# Nanobody replacements against a bacterial putative peptidase S24

Target, a putative peptidase S24 from bacteria: MRLILIDGDSMEPTLRSGDQVIVNVARRSPSPPGIFIVFDGLGLVAKQIEVIANSEPPRVHIISTNRRNPTYERTLDEINIIGHVIWYGRRL

Starting nanobody, numbered sequentially along the chain: EVQLLESGGGLVQAGDSLRLSCAASGRTSSIYTMGWFRQAPGKEREFVAAIRWSSGRTYYADSVKGRFTISRDNAKNTVYLQMNSLKPEDTAIYYCAADTTGKNLILLMAEDYDYWGQGTQVTVSS

Predicted structure:
């Protein structure tokens, strides 16, 4: 398990800057759907990941819940999933 | 590669202030976050403070909030830790760390940082 702070707005309103998250680094499968820490080629980010049904090779949607950020698609083999976000906490 | 060099440690009395510096060199353009950790004798290395390199946003452990201030000078590739109202409990080796992976994240666990300075001793006597 890893403890991480969110710093950015790409997952608003679901996750906000300053939120603490717990990451299960043993789970790297994107099924069932959820929020994951991924390496996007430049660094680690939080994204929502959903497998596209009936895709061959398997493809996923990589989703920022902030609508200003685009959803995009990759094959499952192209993405580097670090772990699954299983909890978040927010100070008021 | 990133190299980090701390300075500014020393022996002070409770209530005193001290400023630590950490100079970064090498591939400093890859740094997302600079942080300070500390290790007291017989304890694990613990998070103290972090600063995001591009935005300047800061984060602090609860134990130092209000007393310590992290800051940066990007022209000198240097971060500072201003430590005010020092207590004997603040006695530790203070380590500078750099993270080149957390694009939109701040890593809070020492084992997740790959670049470290050698440490500088801070001793606070009563």
């Amino acid at each position: 398990m890893r403890l991480i702070l969110i710093d950015g707005d790409s997952m608003e309103p679901t996750l906000r800057s300053g939120d603490q998250v717990i990451v299960n680094v043993a789970r790297r499968s994107p099924s069932p759907p959820g929020i994951f820490i991924v390496f996007d080629g430049l660094g680690l980010v939080a994204k929502q990941i959903e497998v596209i049904a009936n895709s061959e090779p398997p493809r996923v949607h990589i989703i920022s819940t902030n609508r200003r950020n685009p959803t995009y698609e990759r094959t499952l083999d192209e993405i580097n999933i670090i772990g699954h976000v299983i909890w978040y906490g927010r100070r008021l | 590669e990133v190299q980090l060099l701390e300075s500014g440690g020393g022996l002070v009395q409770a209530g005193d202030s001290l400023r630590l510096s950490c100079a970064a060199s090498g591939r400093t353009s890859s740094i997302y976050t600079m942080g300070w950790f500390r290790q007291a004798p017989g304890k694990e290395r613990e998070f103290v403070a972090a600063i995001r390199w591009s935005s300047g946003r800061t984060y602090y452990a609860d134990s130092v909030k209000g007393r310590f201030t992290i800051s940066r000078d990007n022209a000198k590739n240097t971060v500072y830790l201003q430590m005010n109202s020092l207590k004997p409990e603040d006695t530790a080796i203070y380590y500078c760390a750099a993270d080149t992976t957390g694009k939109n994240l701040i890593l809070l666990m020492a084992e997740d940082y790959d670049y470290w300075g050698q440490g500088t001793q801070v001793t606070v006597s009563s």

All structures and outcomes here were computed, and none was measured in an experiment.

## CDR3 and the target strands

Trial 1 made p.Asn104Leu/p.Asp112Leu in the starting nanobody, the first baseline. Asn104 had backbone hydrogen bonds with target Asp7 and Leu44 and lay against Val45, while Asp112 formed a salt bridge with target Arg2. The result was a large predicted loss. The variant could not be placed reliably on the target. Leucine cannot pair with arginine's charge, though either replacement may have been responsible.

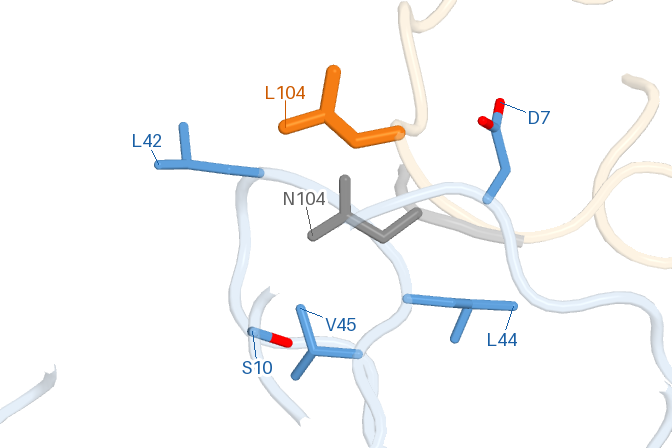
Replacement p.Asn104Leu near target Asp7, Leu44 and Val45, with the old side chain gray, the new one orange and target residues blue. Here and below, any dashes link polar atoms that lie close in one sampled model; some don't hold up in repeat predictions, and the text doesn't count them.

Trial 2 combined p.Tyr59His/p.Lys103Arg/p.Asn104Trp/p.Leu108Lys. Tyr59 touched target Leu5 and hydrogen-bonded to Asp7, Lys103 paired with target Asp40, Asn104 bonded to the target backbone, and Leu108 covered target Leu3, Ile4 and Leu5. This variant ranked far lower, and its binding position was uncertain. Charge on a hydrophobic patch and bulk at binder position 104 were both plausible causes.

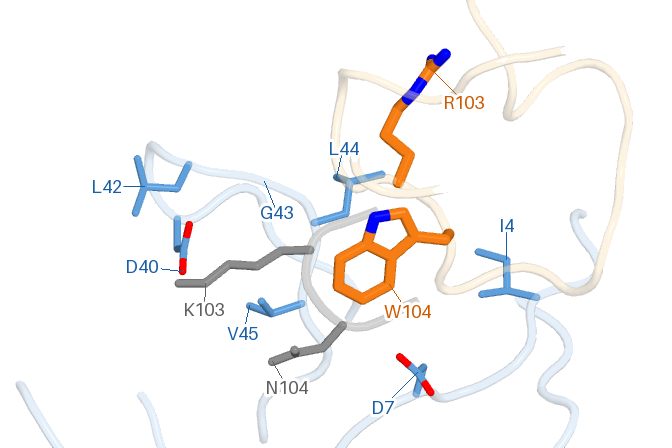
Replacements p.Asn104Trp/p.Lys103Arg, overlaid on the baseline pose near target Asp7, Asp40 and Leu44.

In trial 3, p.Thr101Trp/p.Lys103Val changed residues that shared backbone hydrogen bonds with target Leu44. Lys103 also reached target Asp40, Gly43 and Val45. Binding was predicted to be much weaker, and no dependable complex emerged. Valine gave up the charge that complemented target Asp40, and tryptophan may have crowded the loop.

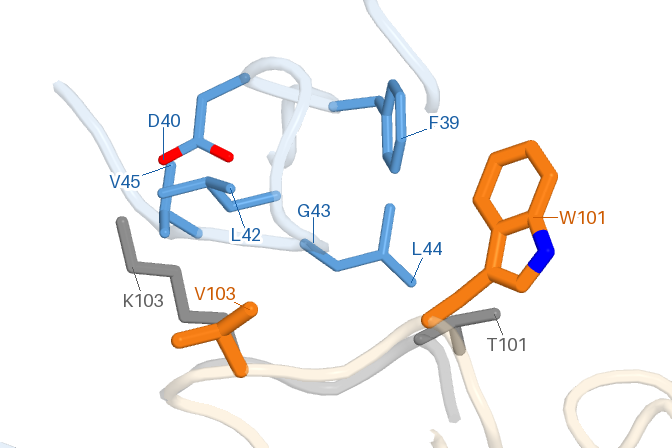
Replacements p.Lys103Val/p.Thr101Trp beside target Asp40, Leu44 and Val45.

Trial 4 tested p.Arg57Tyr/p.Leu105Ile. Arg57 formed a salt bridge with target Asp7, and Leu105 nestled among target Ile4, Ile6, Ile37, Leu44 and Val45. A large predicted loss followed, leaving the interface unresolved. Isoleucine kept the hydrophobic character, so the missing charge at binder position 57 was a reasonable, unproven suspect.

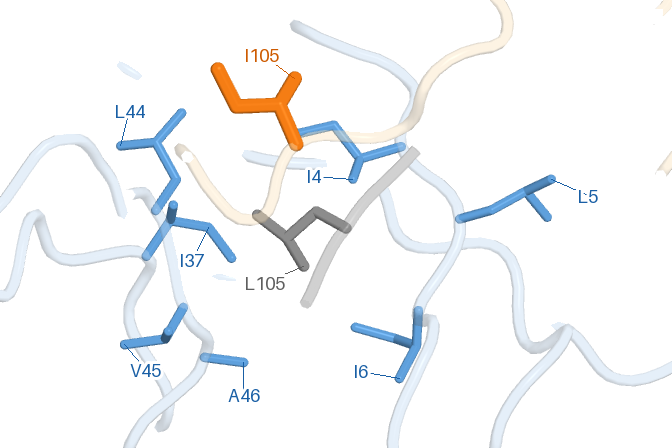
Replacement p.Leu105Ile, overlaid on the baseline pose among target Ile4, Ile37 and Leu44.

## Around target Leu42, Asp7 and Arg2

Trial 5 introduced p.Tyr32Trp/p.Arg57Asp. Tyr32 in CDR1 hydrogen-bonded to the backbone of target Leu42, and Arg57 in CDR2 paired with target Asp7. The design ranked lower. Trp32 only grazed target Leu42, while Asp57 put a negative charge close to target Asp7. Turning attraction into repulsion probably contributed.

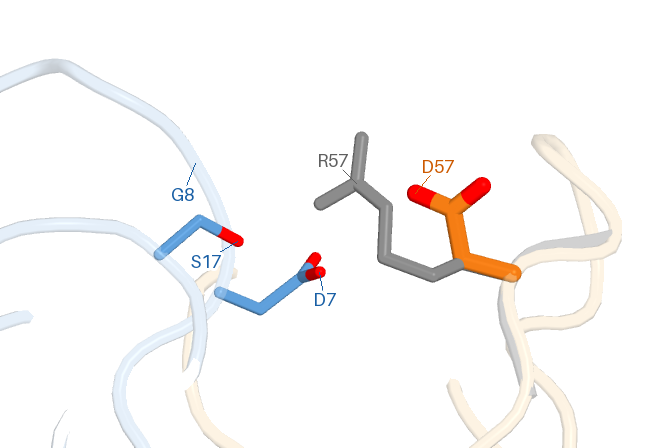
Replacement p.Arg57Asp near target Asp7, Gly8 and Ser17.

Trial 6 made p.Tyr32Trp/p.Gly102Thr/p.Leu105Tyr/p.Leu108Ala. Tyr32 bonded to target Leu42, Gly102 brushed target Leu44, and both leucines rested on hydrophobic target residues, including Ile4. The variant was predicted to bind far more weakly. No trustworthy arrangement was found. Tyrosine may have been too large for the space around Leu105, and alanine too short to cover the surface under Leu108.

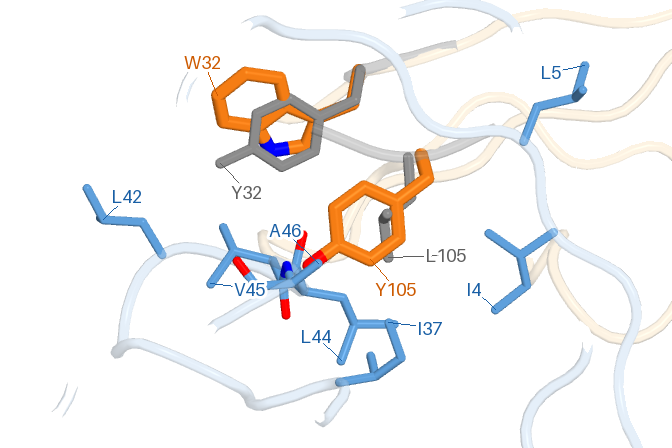
Replacements p.Leu105Tyr/p.Tyr32Trp, overlaid on the baseline pose near target Ile4, Ile37 and Leu42.

Trial 7, p.Leu105Tyr/p.Glu111Tyr/p.Asp112Ser, altered the leucine in the target's hydrophobic cluster and the acidic residues paired with target Arg2. It ranked far below the baseline, again without a reliable complex. Crowding at binder position 105, the loss of negative charge, or both could have accounted for this.

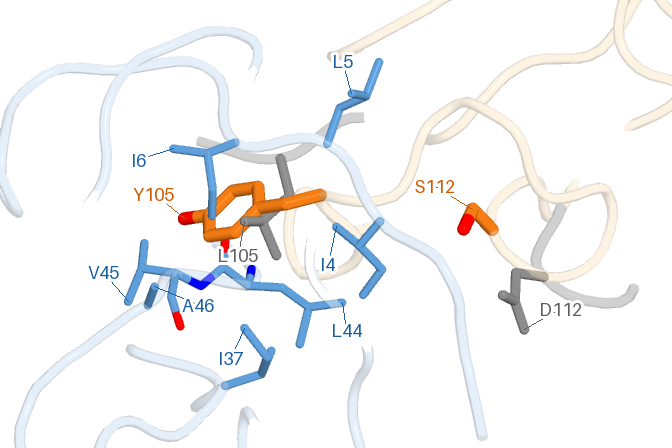
Replacements p.Leu105Tyr/p.Asp112Ser, overlaid on the baseline pose, with target Ile4, Ile37 and Leu44 drawn.

Trial 8 brought together p.Tyr59Ile/p.Thr101Val/p.Gly102Asp/p.Met109Ala. Tyr59 contacted target Leu5 and Asp7, Thr101 and Gly102 bordered target Leu44, and Met109 lay against target Arg2 and Leu3. The predicted loss was large and the binding position unclear. Isoleucine lacked tyrosine's hydroxyl for bonding to target Asp7, but the other replacements could not be excluded.

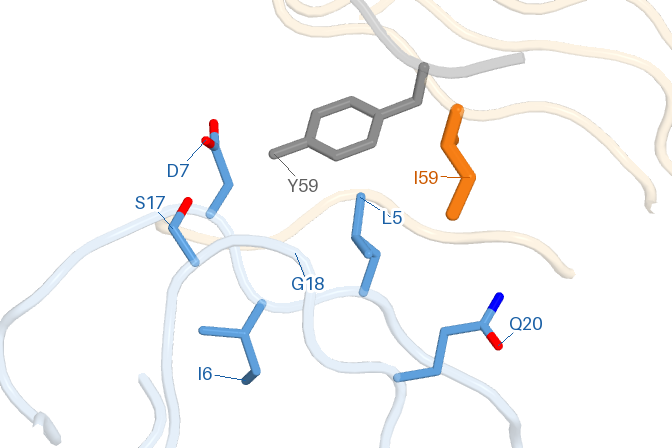
Replacement p.Tyr59Ile near target Leu5, Asp7 and Ser17.

## Along target Leu44 and Leu5

Trial 9 tested p.Thr101Trp/p.Lys103His/p.Asn104Thr/p.Asp112Glu. The old residues at 101, 103 and 104 bonded to the backbone of target Leu44, with Lys103 also engaging target Asp40 and Asp112 engaging target Arg2. Much weaker binding was predicted, and the complex remained undefined. Glutamate preserved its position's charge, so suspicion fell more on the stretch along target Leu44, where a mostly neutral histidine would pair poorly with Asp40.

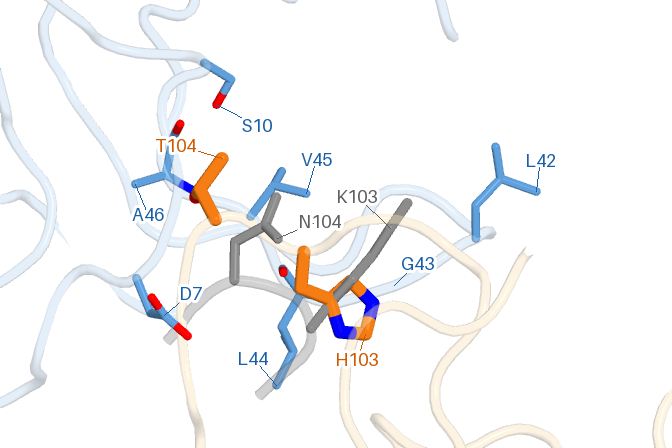
Replacements p.Lys103His/p.Asn104Thr beside target Asp7, Leu44 and Val45.

In trial 10, p.Tyr59Leu/p.Leu108Phe changed residues that both touched target Leu5. Tyr59 also bonded to target Asp7, and Leu108 extended over target Leu3 and Ile4. The variant ranked far lower and could not be positioned with confidence. Both new side chains were hydrophobic, which suggested that shape or hydrogen bonding mattered here too.

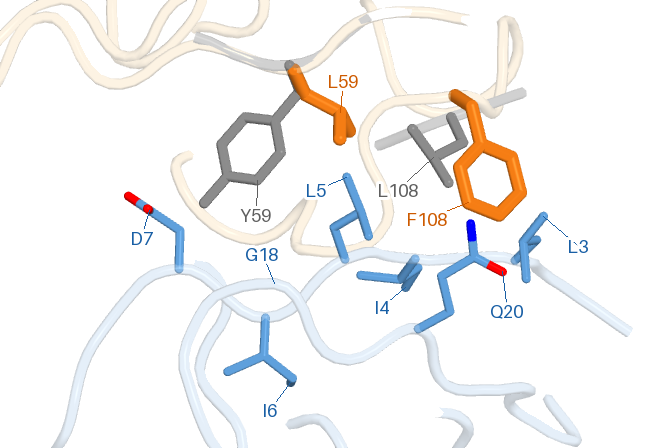
Replacements p.Leu108Phe/p.Tyr59Leu, overlaid on the baseline pose near target Leu3, Leu5 and Asp7.

Trial 11 made p.Tyr32Phe/p.Thr101Lys/p.Ile106Val. Tyr32 bonded to target Leu42, and Thr101 lay along target Leu44. Ile106 shared a backbone hydrogen bond with target Leu5 and touched both Leu5 and Asp7. This was a predicted gain, and all three replacements entered the baseline. Lys101 and Val106 kept the backbone bonds and the packing on target Leu44 and Leu5. However, Phe32 only skimmed target Leu42, Val106 no longer reached target Asp7, and binder Leu107 lost its packing on target Ile4. The contacts did not explain the gain.

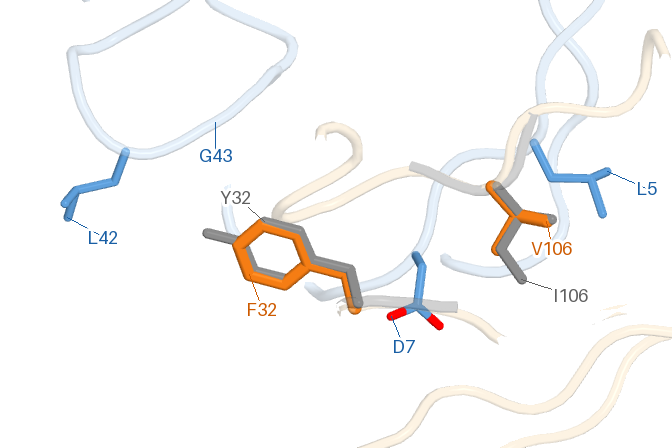
Replacements p.Ile106Val/p.Tyr32Phe near target Leu5, Asp7 and Leu42.

Trial 12 applied p.Thr100Ile/p.Gly102Ser to that baseline. Thr100 had no consistent target contact, and Gly102 only brushed target Leu44. The design ranked higher, so both replacements were carried forward. Neither new side chain gained a contact. Binder Asn104, though, exchanged its backbone bond with target Leu44 for hydrogen bonds to target Ser10 and the backbone of Ala46, and binder Leu107 returned to target Ile4. The replacements may have acted indirectly by reshaping the loop.

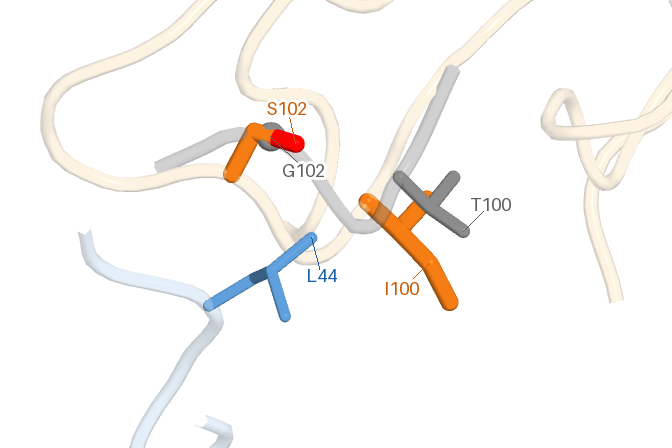
Replacements p.Gly102Ser/p.Thr100Ile, drawn with target Leu44.

## CDR2, CDR3 and the target's charged residues

Trial 13 combined p.Arg52Lys/p.Asn104Gly/p.Leu105Ile/p.Met109Asp. Arg52 formed a salt bridge with target Asp7, and Asn104 bonded to target Asp7, Ser10 and Ala46. Leu105 sat in the hydrophobic cluster, and Met109 rested against target Arg2. The variant was predicted to bind more tightly and became the baseline.

Asp109 now formed a salt bridge with target Arg2, and Gly104 made backbone bonds with target Asp7 and Leu44. Ile105 kept target Ile4, Ile37 and Leu44, while Lys52 touched target Asp7 without a salt bridge. Binder Phe32 settled against target Leu42, and binder Leu107 eased away from Ile4. The added charge pairing and glycine's backbone freedom were plausible contributors, though neither was isolated. Isoleucine at 105, part of the loss in trial 4, was evidently acceptable in this setting.

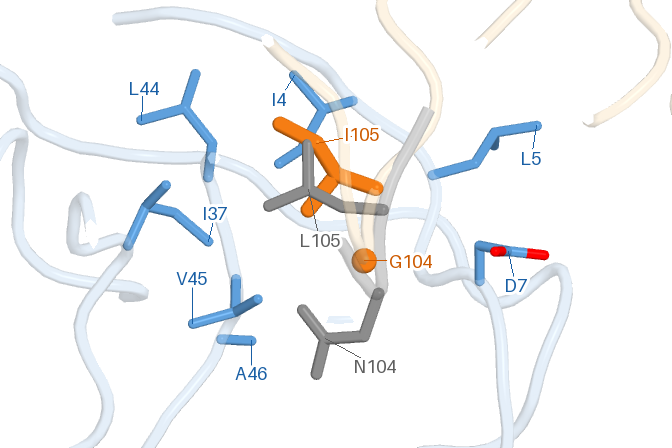
Replacements p.Leu105Ile/p.Asn104Gly among target Ile4, Asp7, Ile37 and Leu44.

Trial 14 introduced p.Lys101Val/p.Lys103Asn/p.Asp112Phe. Lys101 lay against target Leu44, Lys103 paired with target Asp40 and covered Gly43 and Val45, and Asp112 paired with target Arg2. The outcome was a large predicted loss. Val101 and Asn103 retained only their backbone bonds to target Leu44, and Phe112 merely leaned on target Arg2. Binder Gly104 lost its bond to target Leu44 and Phe32 its packing on Leu42, although Leu107 regained target Ile4. The backbone bonds that remained apparently could not make up for the missing charges and packing.

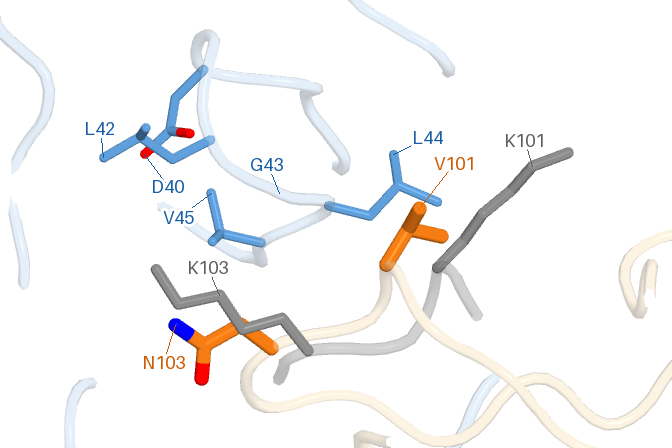
Replacements p.Lys103Asn/p.Lys101Val beside target Asp40, Gly43 and Leu44.

Trial 15 made p.Arg57Ser/p.Tyr59Pro in CDR2. Arg57 had its salt bridge with target Asp7, while Tyr59 hydrogen-bonded to target Asp7 and Ser17 and touched Leu5 and Gly18. The design ranked lower. Ser57 and the nearby binder Ser55 hydrogen-bonded to target Asp7, but Pro59 kept only target Leu5. The serines seemed to be partial substitutes for the charge and the tyrosine.

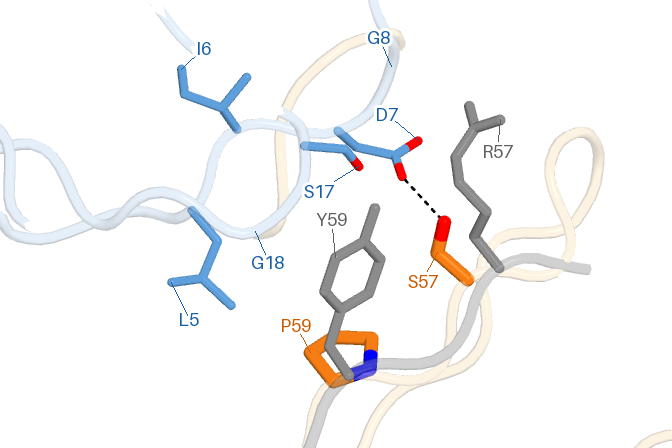
Replacements p.Tyr59Pro/p.Arg57Ser near target Leu5, Asp7 and Ser17.

Trial 16 tested p.Val106Tyr/p.Asp109Ile. Val106 lay on target Leu5 and bonded to its backbone, and Asp109 paired with target Arg2. Far weaker binding was predicted, with no credible placement on the target. The baseline had once held a hydrophobic methionine at 109, so tyrosine's bulk at 106 was perhaps the larger problem.

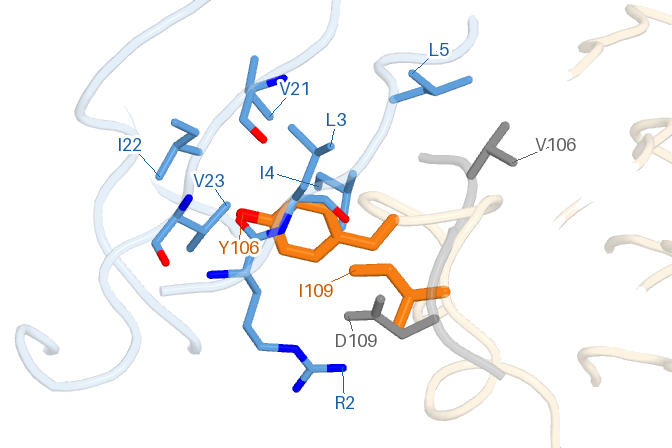
Replacements p.Val106Tyr/p.Asp109Ile, overlaid on the baseline pose near target Arg2, Leu3 and Leu5.

Trial 17 made p.Ile105Val/p.Val106Thr/p.Leu107Ile/p.Glu111Thr. Ile105 contacted target Ile4, Ile37 and Leu44, Val106 lay along target Leu5, Leu107 grazed target Ile4, and Glu111 paired with target Arg2. The variant ranked far lower. Val105 touched target Val45 but no longer Ile37, and Thr111 hardly reached target Arg2. Thr106 held on to target Leu5, and Ile107 met target Ile4. Binder Arg57 and Tyr59 lost their bonds to target Asp7 as Lys52 gained a salt bridge there, and binder Phe32 left target Leu42. Small changes in CDR3 may thus have unsettled the other loops.

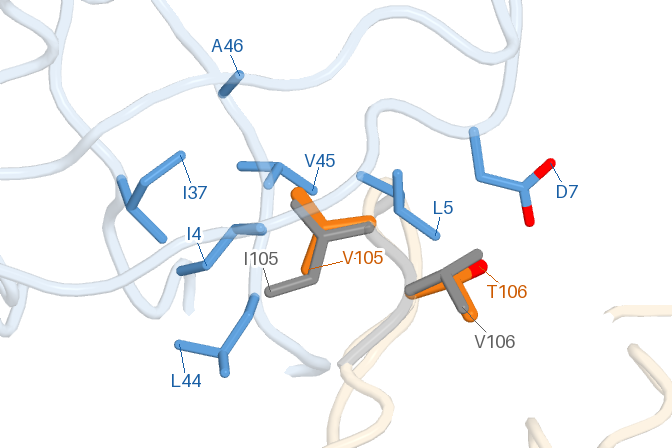
Replacements p.Ile105Val/p.Val106Thr among target Ile4, Leu5, Ile37 and Leu44.

## The whole interface

The best design came from trial 13 and carried p.Tyr32Phe/p.Arg52Lys/p.Thr100Ile/p.Thr101Lys/p.Gly102Ser/p.Asn104Gly/p.Leu105Ile/p.Ile106Val/p.Met109Asp. It ranked far higher than the start, with a confidently predicted interface.

Final nanobody: EVQLLESGGGLVQAGDSLRLSCAASGRTSSIFTMGWFRQAPGKEREFVAAIKWSSGRTYYADSVKGRFTISRDNAKNTVYLQMNSLKPEDTAIYYCAADIKSKGIVLLDAEDYDYWGQGTQVTVSS

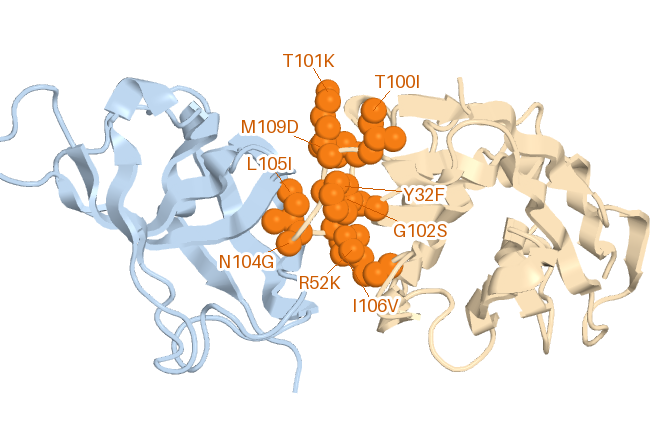
The final complex, with the target pale blue, the binder pale orange and side chains that differ from the start shown as orange spheres.

Because every trial changed several residues, the preferences at single positions remained inferences. The predictions favored a CDR3 whose backbone bonded to target Leu5, Asp7 and Leu44, through binder positions 101, 103, 104 and 106. The target's hydrophobic surface suited medium-sized aliphatic side chains: isoleucine or leucine at binder 105, valine or isoleucine at 106, and leucine at 108. Lysine at 101, serine at 102 and glycine at 104 accompanied predicted gains, as did Phe32, which ended up against target Leu42.

Around this core, the predictions favored complementary charges: binder Lys103 for target Asp40, Arg57 for Asp7, and Asp109, Glu111 and Asp112 for Arg2. Framework Asp62, never varied, paired with target Arg91. Binder Tyr59 supplied both packing on target Leu5 and hydrogen bonds to Asp7 and Ser17, and every variant that replaced it ranked lower. The predictions argued against large aromatic side chains at binder 101, 104, 105, 106 and 108, a negative charge facing target Asp7, and removal of the charges that met target Asp40 and Arg2.